Interviewer: The target is a DUF2190 family protein: MAKFVYETDRINYVATADVKAGDIVEAGALHGVAVTDIKKDEMGALKVTGVFKVDANKSDTYAVGDAVNFASGKAAKTGGKPLGIAVEPKTATQDTVTVMLKN

The starting binder is an antibody Fv: VH: QVQLVQSGAEVKKPGSSVKVSCKASGYTFTDSAINWVRQAPGQGLEYLGIILIEYDYTNYNEKFKGRVTITADKSTSTAYMELSSLRSEDTAVYYCARGLRFSGSSESAFDVWGQGTMVTVSS VL: DVVMTQSPLSLPVTLGQPASISCRSSQSFLDKDDLAFFYWFQQRPGQSPRRLIYQVSNRDSGVPDRFSGSGSGTDFTLKISRVEAEDVGVYYCMQTLQLPRTFGQGTKLEIK

Folding the sequences together gives this model.
Amino acid sequence: MAKFVYETDRINYVATADVKAGDIVEAGALHGVAVTDIKKDEMGALKVTGVFKVDANKSDTYAVGDAVNFASGKAAKTGGKPLGIAVEPKTATQDTVTVMLKN
Amino acid sequence: QVQLVQSGAEVKKPGSSVKVSCKASGYTFTDSAINWVRQAPGQGLEYLGIILIEYDYTNYNEKFKGRVTITADKSTSTAYMELSSLRSEDTAVYYCARGLRFSGSSESAFDVWGQGTMVTVSS
Amino acid sequence: DVVMTQSPLSLPVTLGQPASISCRSSQSFLDKDDLAFFYWFQQRPGQSPRRLIYQVSNRDSGVPDRFSGSGSGTDFTLKISRVEAEDVGVYYCMQTLQLPRTFGQGTKLEIK
Repeated sequence: MAKFVYETDRINYVATADVKAGDIVEAGALHGVAVTDIKKDEMGALKVTGVFKVDANKSDTYAVGDAVNFASGKAAKTGGKPLGIAVEPKTATQDTVTVMLKN
Repeated sequence: QVQLVQSGAEVKKPGSSVKVSCKASGYTFTDSAINWVRQAPGQGLEYLGIILIEYDYTNYNEKFKGRVTITADKSTSTAYMELSSLRSEDTAVYYCARGLRFSGSSESAFDVWGQGTMVTVSS
Repeated sequence: DVVMTQSPLSLPVTLGQPASISCRSSQSFLDKDDLAFFYWFQQRPGQSPRRLIYQVSNRDSGVPDRFSGSGSGTDFTLKISRVEAEDVGVYYCMQTLQLPRTFGQGTKLEIK
């Protein structure tokens, strides 16, 4: 049985290293986007839903609906961990991919 | 047999709304996107928008200024397109079309089309 | 929006002769992987459109080998080596490089 507590698009996160606002952070099985700067060992908030422009390799292309992974601070087509799905096309001239987070 | 079967023709007055259905069969509905396209009499094809079925994510052509709403019912494998505040210029055949995504595959857009639904807007 | 411009808009052809339809994009397909975002469709009289060519040059299942597609950059071509009576209809190119997805104006192929 489950009981509803509240709706949220954010979680609390205790940083293991300094985090800047806008950083994508791997928090256990989730990816989240830091709302604020978070110093090591301090608590901050991560957004765990939403659509974000994520830094990507120019040479990678994505169609609408393609899976997007995350590795080394950027979107990745292969390797890394699942981040979400592309909700706009990305061509080889663009530096970012528009990703809906899927946790 | 993969099919998209659309609802029947409709005659509407200006200012009203229409909701066209698109029932999918012969494949896993949630693996797909459904696009909507229209064609005015004697004219070309015009894109309305898309729904990513699994995610309930939609993107609309801004030309329609929030008049278009695309939804899906996973339990009946049916997508819907609703166009509100109808004008005579909205008289067209409305099509749904499937796109598939496979892990590691190229994009496969508009590979299967519905039969079309004529919507006539007249006073 | 990306504008797709077809030429010619009307194409009368004698049975058995070749036909060629051009499509020009306002945005360049700069990388070979961008070619995945280009398609050709055929619409026979009274029918829904049918996907003919995907990824610039790949024929869909059941499309006769007399149809071929080519192109890169901003310029794409659909060729029919020998036109048959069943080829009558309107042909559209389409891009999926950007949302909204956009089509060319259409090329009406008719038998003389």

How does it sit on the target?

Designer: Every structure and outcome here is computed, with effects on binding inferred from predicted complexes rather than measured. Numbering runs sequentially along each chain.

Heavy-chain Y55 and Y57 in CDR-H2 cover a largely hydrophobic patch of target I85, V87, M100 and K102. Heavy-chain L52, CDR-H3 and light-chain L99 gather around target A63 to G65. The light-chain loops also meet target T61 and the stretch from E88 to T93, where light-chain D34 hydrogen-bonds to the backbone of target A92.

Interviewer: Taking that as the working design, what does heavy-chain Y57F+R101L do?

Designer: Y57 lies against target V87 and M100, and R101 against target G65. The mutant ranks about level, so neither change is kept. Both new residues hold the same partners, though heavy-chain L52, heavy-chain E107 and light-chain D31 lose contacts. The tyrosine hydroxyl and arginine charge both seem dispensable.

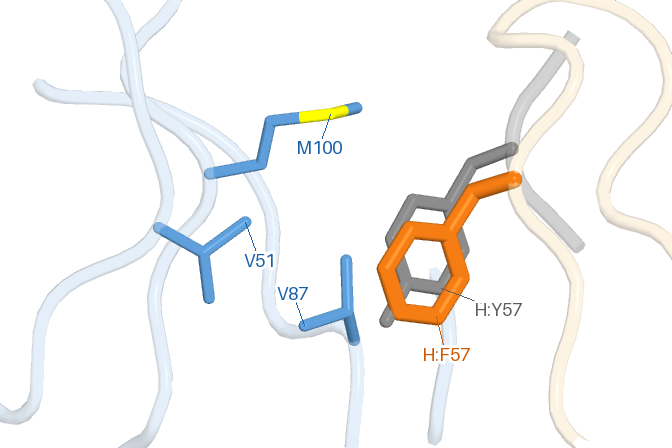
Heavy-chain Y57F beside target V87 and M100, with the old side chain gray, the new one orange and target residues blue. The close-ups each come from a single predicted structure, whose polar contacts are dashed; a bond that most other predictions lack is treated as absent in the text.

Interviewer: What about heavy-chain F102G + light-chain D33N?

Designer: F102 has no steady partner, while D33 rests on target T61. This mutant scores above the start and becomes the working design. N33 hydrogen-bonds to the backbone of target S59, G102 grazes target D66, and light-chain F37 gains target T91. Asparagine can donate a hydrogen bond where aspartate cannot, and glycine may free CDR-H3, so either change could be responsible.

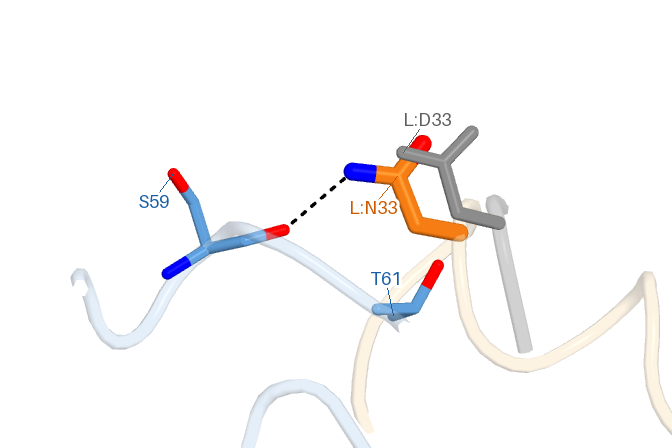
Light-chain D33N beside target S59 and T61.

Interviewer: And heavy-chain L52F + light-chain L99F?

Designer: The two leucines flank target V64, with L52 also touching target G65 and L99 target P89. The mutant ranks far worse, and the model cannot place it reliably. The rings may be too bulky for the space around that valine, though the fault could lie with just one.

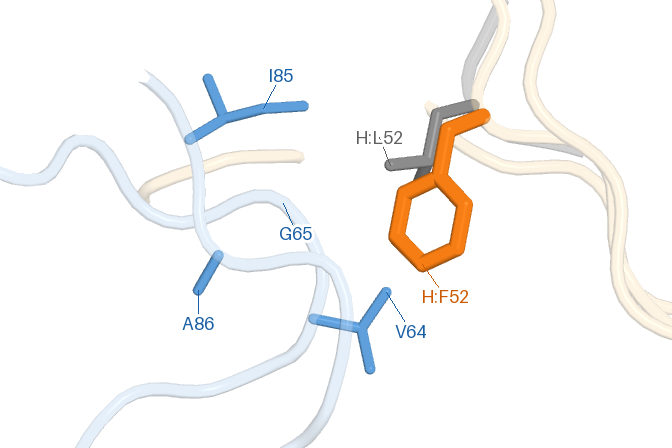
Heavy-chain L52F, overlaid on the working design's pose, near target V64, G65 and I85.

Interviewer: Suppose the pair is light-chain F37E+L99F.

Designer: F37 spans target T61, Y62, A63 and T91, and L99 meets target V64 and P89. By the model, this mutant is far less likely to bind, with no dependable pose. Glutamate would put a charge where a broad nonpolar ring sat, which is probably costly, but the recurring L99F may contribute too.

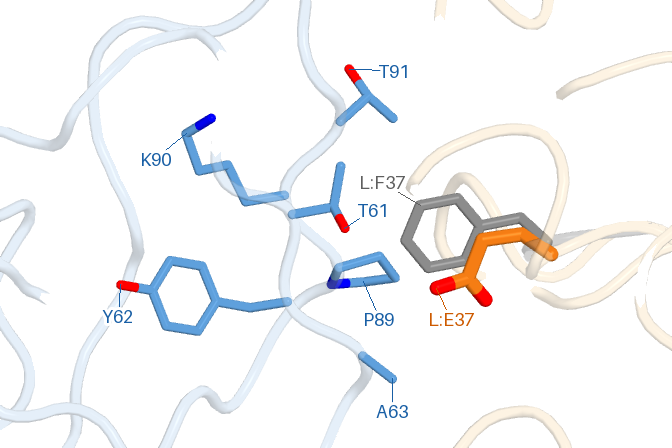
Light-chain F37E, overlaid on the working design's pose, among target T61, Y62, A63 and T91.

Interviewer: How does light-chain N33R+L97D fare?

Designer: N33 bonds to the backbone of target S59, and L97 leans on target T91. The mutant scores far below the working design, and its placement is uncertain. Arginine may be too long to preserve that hydrogen bond, while aspartate would replace a hydrophobic contact with a charge that prefers water.

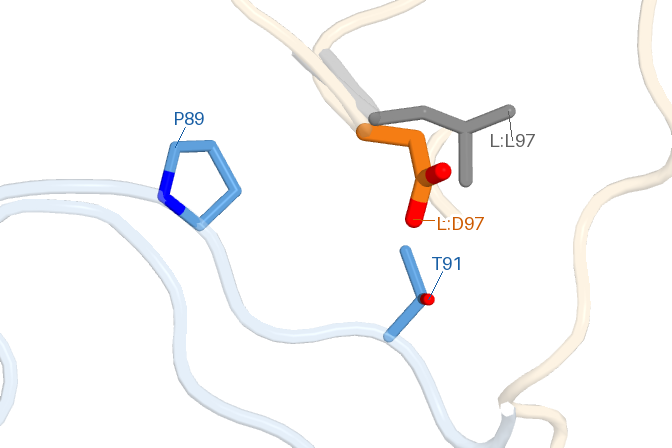
Light-chain L97D, overlaid on the working design's pose, beside target P89 and T91.

Interviewer: What happens with heavy-chain I50V+S103G?

Designer: I50 just brushes target V64, and S103 has no lasting contact. This one ranks worse. Neither new residue touches the target steadily. The shorter valine probably falls out of reach, and another glycine beside heavy-chain G102 may leave the loop too loose.

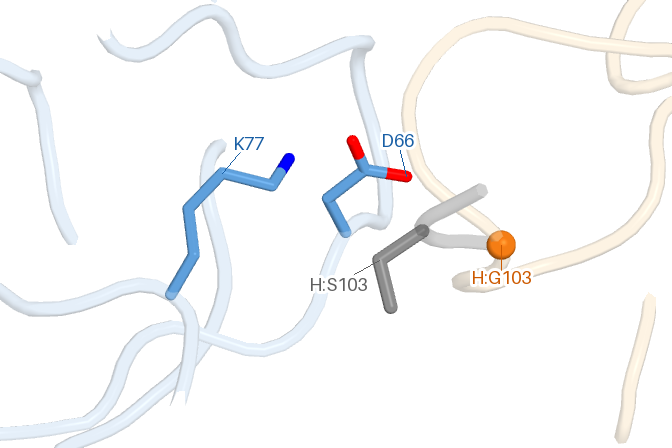
Heavy-chain S103G with target D66 and K77.

Interviewer: Consider heavy-chain Y57A + light-chain R101F.

Designer: Y57 covers target V87 and M100, while this R101, in CDR-L3, only skims target V64. The mutant ranks far worse and has no trustworthy pose. Cutting tyrosine back to alanine would uncover the hydrophobic patch, a plausible cause, although the light-chain change cannot be excluded.

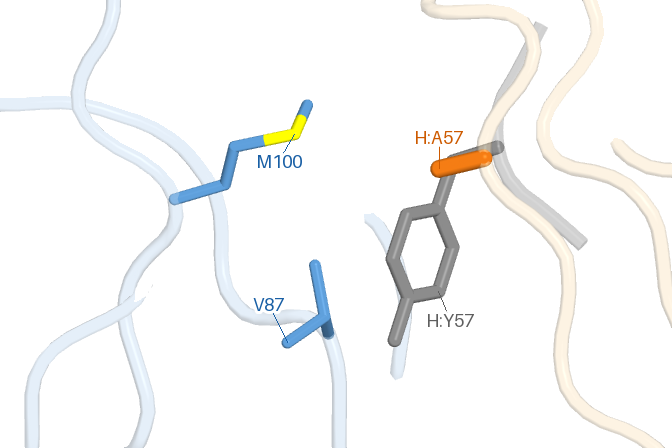
Heavy-chain Y57A beside target V87 and M100.

Interviewer: And heavy-chain Y55R+Y57F?

Designer: Y55 lies across target I85, M100 and K102, next to Y57 on target V87 and M100. The model finds the mutant far less likely to bind and settles on no clear arrangement. Y57F was tolerated in another pairing, so suspicion falls on the arginine, which would bring positive charge close to the target's lysine.

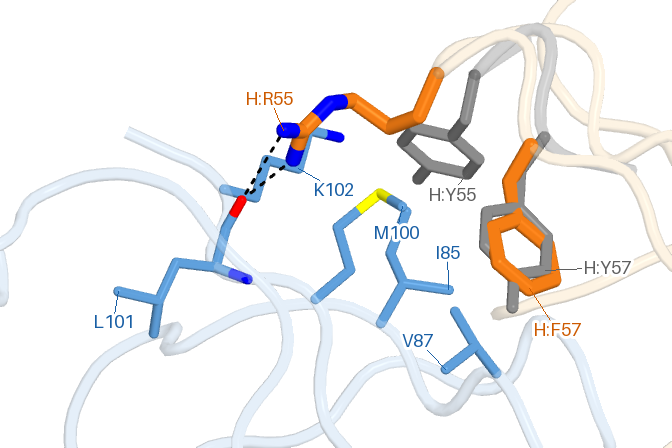
Heavy-chain Y55R+Y57F near target I85, V87, M100 and K102.

Interviewer: What of heavy-chain Y55I + light-chain F37I?

Designer: Y55 contacts target I85, M100 and K102, and F37 bridges target T61 to A63 and T91. The mutant scores far below the working design, again without a reliable pose. Isoleucine is hydrophobic, so at least one of these sites probably also needs the reach and flat face of a ring.

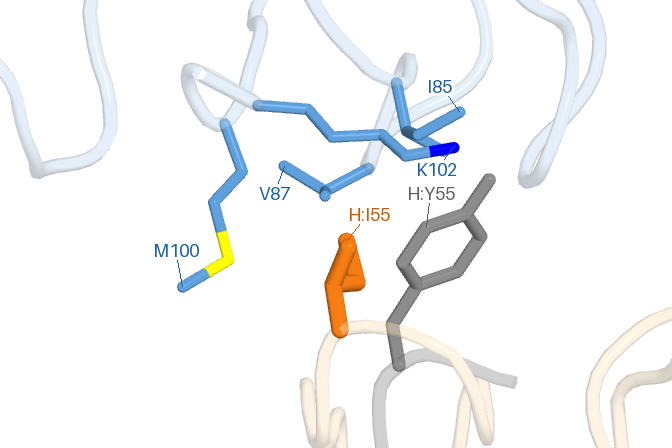
Heavy-chain Y55I near target I85, M100 and K102.

Interviewer: How about heavy-chain G102L+E107S?

Designer: G102 lightly touches target D66, and E107 now has no steady partner. The pair ranks worse. L102 still only grazes target D66, and S107 makes glancing contact with target A63 and D66. Those contacts do not explain the drop, though losing glycine's flexibility might.

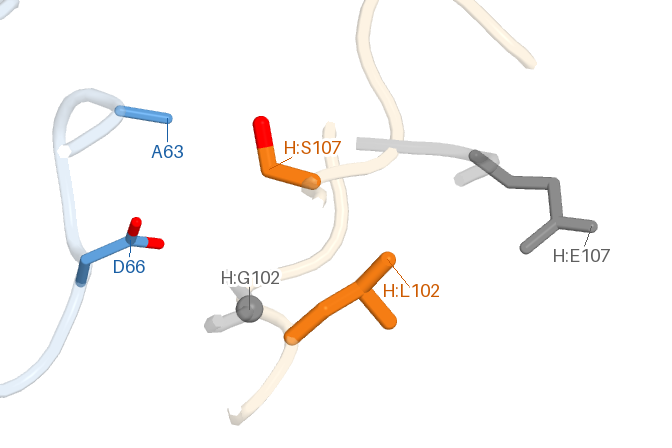
Heavy-chain G102L+E107S near target A63 and D66, with the earlier binder overlaid on the new pose.

Interviewer: What does heavy-chain I50L + light-chain R101Y do?

Designer: Both old residues sit at the edge of contact with target V64. The mutant is more likely to bind, by the model, and becomes the working design. L50 now rests against target V64, while Y101 brushes target V64 and P89. Leucine's different branching may fit the valine better, and tyrosine removes a charge from nonpolar surroundings. Their contributions cannot be separated.

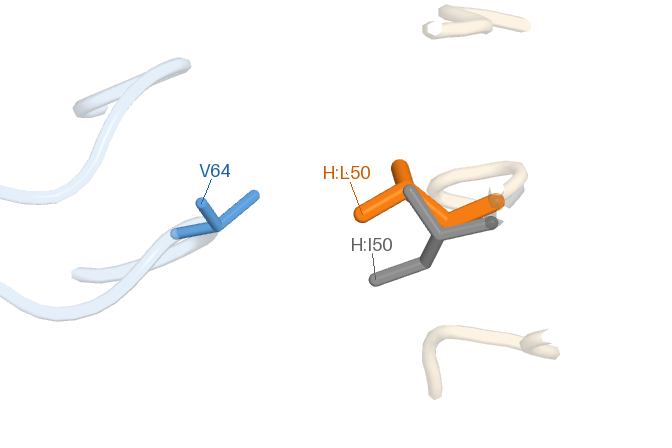
Heavy-chain I50L beside target V64.

Interviewer: And heavy-chain R101L + light-chain L30A?

Designer: R101 sits against target G65, and L30 against target T93. This ranks better, and both changes join the working design. L101 keeps target G65, while A30 scarcely reaches target T93. Elsewhere, heavy-chain S105 gains hydrogen bonds to target D66 and the G65 backbone, although heavy-chain L50 loses target V64 and heavy-chain L52 loses target G65.

CDR-H3 seems to settle differently. R101L brought no gain alongside Y57F, so the benefit may depend on the surrounding changes or come from L30A.

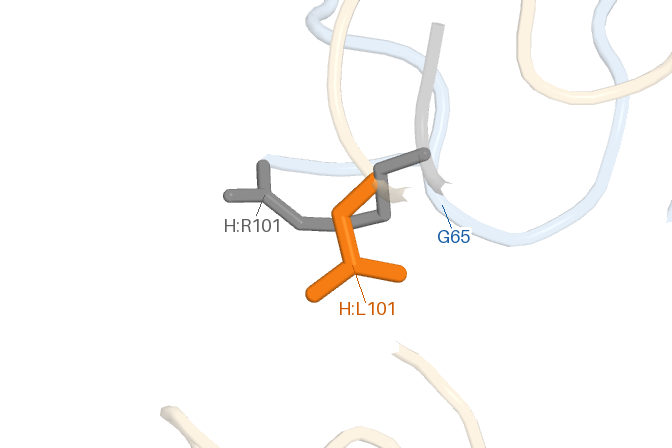
Heavy-chain R101L beside target G65.

Interviewer: What comes of heavy-chain S105Y + light-chain T96Y?

Designer: S105 makes those hydrogen bonds to target G65 and D66, and T96 skims target P89. The mutant scores far below the working design. Y105 lies against target V64 with the bonds gone, Y96 only brushes target A63 and P89, and light-chain F37 loses target K90 and T91. Serine's small size probably permits a close approach that tyrosine blocks, though either ring could disturb the fit.

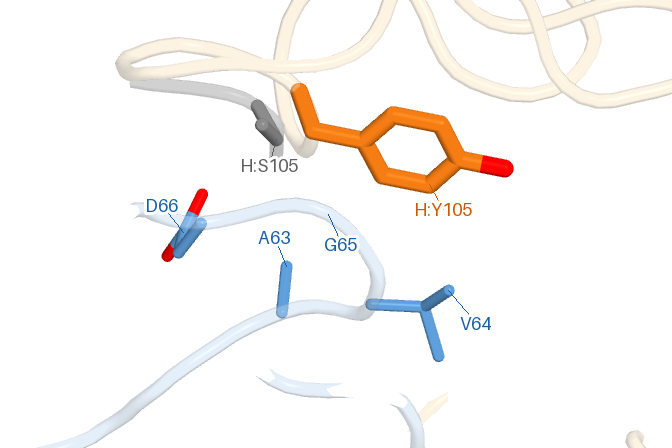
Heavy-chain S105Y beside target V64, G65 and D66.

Interviewer: Take heavy-chain Y57I + light-chain Q98W.

Designer: Y57 rests on target V87 and M100, while Q98 hardly reaches target P89. This ranks far worse. I57 keeps the same partners and W98 meets target T91, but heavy-chain S105 loses its bond to target G65, and light-chain D34 and F37 fit less closely against target A92 and K90, respectively. The new shapes may shift the whole binder.

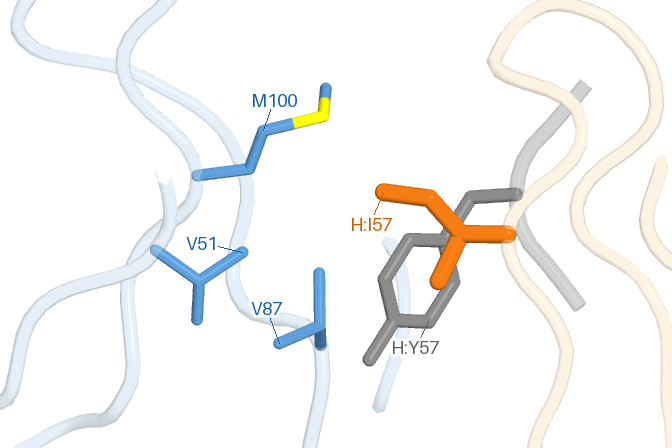
Heavy-chain Y57I with target V51, V87 and M100.

Interviewer: How does heavy-chain Y55F + light-chain Q98Y compare?

Designer: Y55 covers target I85, M100 and K102, and Q98 grazes target P89. The mutant scores about the same, so the working design stands. F55 retains all those partners, and Y98 meets target T91 as light-chain F37 loses target K90 and T91. The ring at heavy-chain 55 appears to matter more than its hydroxyl.

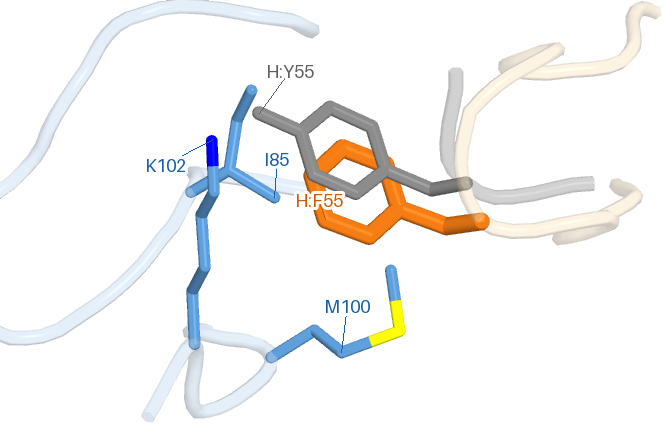
Heavy-chain Y55F beside target I85, M100 and K102.

Interviewer: And heavy-chain Y55E + light-chain F37W?

Designer: Y55 has that same patch, and F37 spans target T61, Y62, A63, K90 and T91. By the model, the mutant is far less likely to bind. E55 forms a salt bridge with target K102 but loses target I85. W37 gives up target K90 and T91, and heavy-chain S105 loses its bond to target G65. The charge pair apparently cannot repay those losses, and tryptophan may be too large to sit between the target's loops.

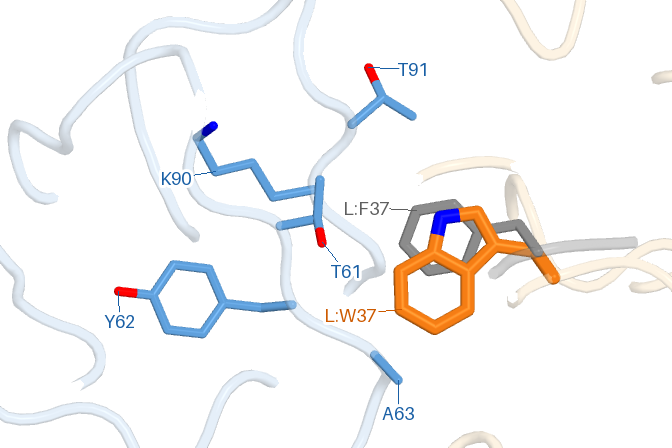
Light-chain F37W among target T61, Y62, A63, K90 and T91.

Interviewer: What about heavy-chain Y57L+G102D?

Designer: Y57 contacts target V87 and M100, and G102 by now makes backbone-to-backbone hydrogen bonds with target G65 and A67. The mutant ranks worse. L57 keeps its partners, but D102 has no steady contact, and heavy-chain S105 loses some of its bonding to target G65 and D66. Aspartate may distort the loop or be repelled by target D66, and losing the ring may add to the cost.

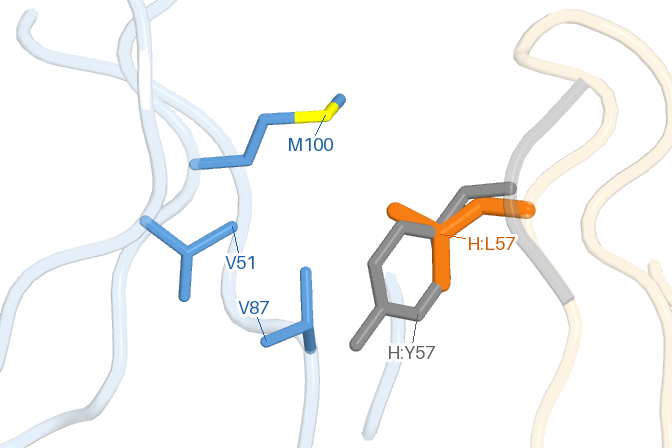
Heavy-chain Y57L with target V51, V87 and M100.

Interviewer: Which design ranks best overall?

Designer: The one carrying heavy-chain I50L+R101L+F102G and light-chain L30A+D33N+R101Y. It ranks far better than the start, and its interface is predicted with confidence.

Its sequence is: VH: QVQLVQSGAEVKKPGSSVKVSCKASGYTFTDSAINWVRQAPGQGLEYLGLILIEYDYTNYNEKFKGRVTITADKSTSTAYMELSSLRSEDTAVYYCARGLLGSGSSESAFDVWGQGTMVTVSS VL: DVVMTQSPLSLPVTLGQPASISCRSSQSFADKNDLAFFYWFQQRPGQSPRRLIYQVSNRDSGVPDRFSGSGSGTDFTLKISRVEAEDVGVYYCMQTLQLPYTFGQGTKLEIK

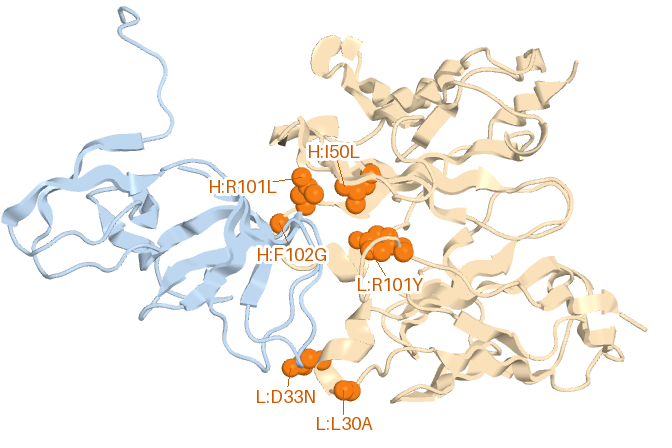
The whole final complex, with the target pale blue, the binder pale orange and side chains that differ from the start as orange spheres.

Interviewer: So what does this target want from a binder?

Designer: The changes came in pairs, so preferences at single positions are inferences. The predictions favor aromatic rings at heavy-chain 55 and 57, over target I85, V87 and M100, with phenylalanine tolerated in place of either tyrosine. They favor phenylalanine at light-chain 37, bridging the target's T61 and T91 loops, and leucines at heavy-chain 52 and light-chain 97 and 99, against target V64, T91 and P89. Heavy-chain L50 with light-chain Y101 is also preferred.

Polar recognition leans on the target's backbone. The predictions favor glycine at heavy-chain 102 and serine at heavy-chain 105, small enough to approach target G65 to A67, along with light-chain N33 and D34 bonding to target S59 and A92.

They argue against replacing the key rings with charged or aliphatic residues, enlarging light-chain F37, crowding target V64 with phenylalanines, and adding bulk where CDR-H3 meets the target's backbone. A new contact, even a salt bridge, is not expected to help if it costs the surrounding fit.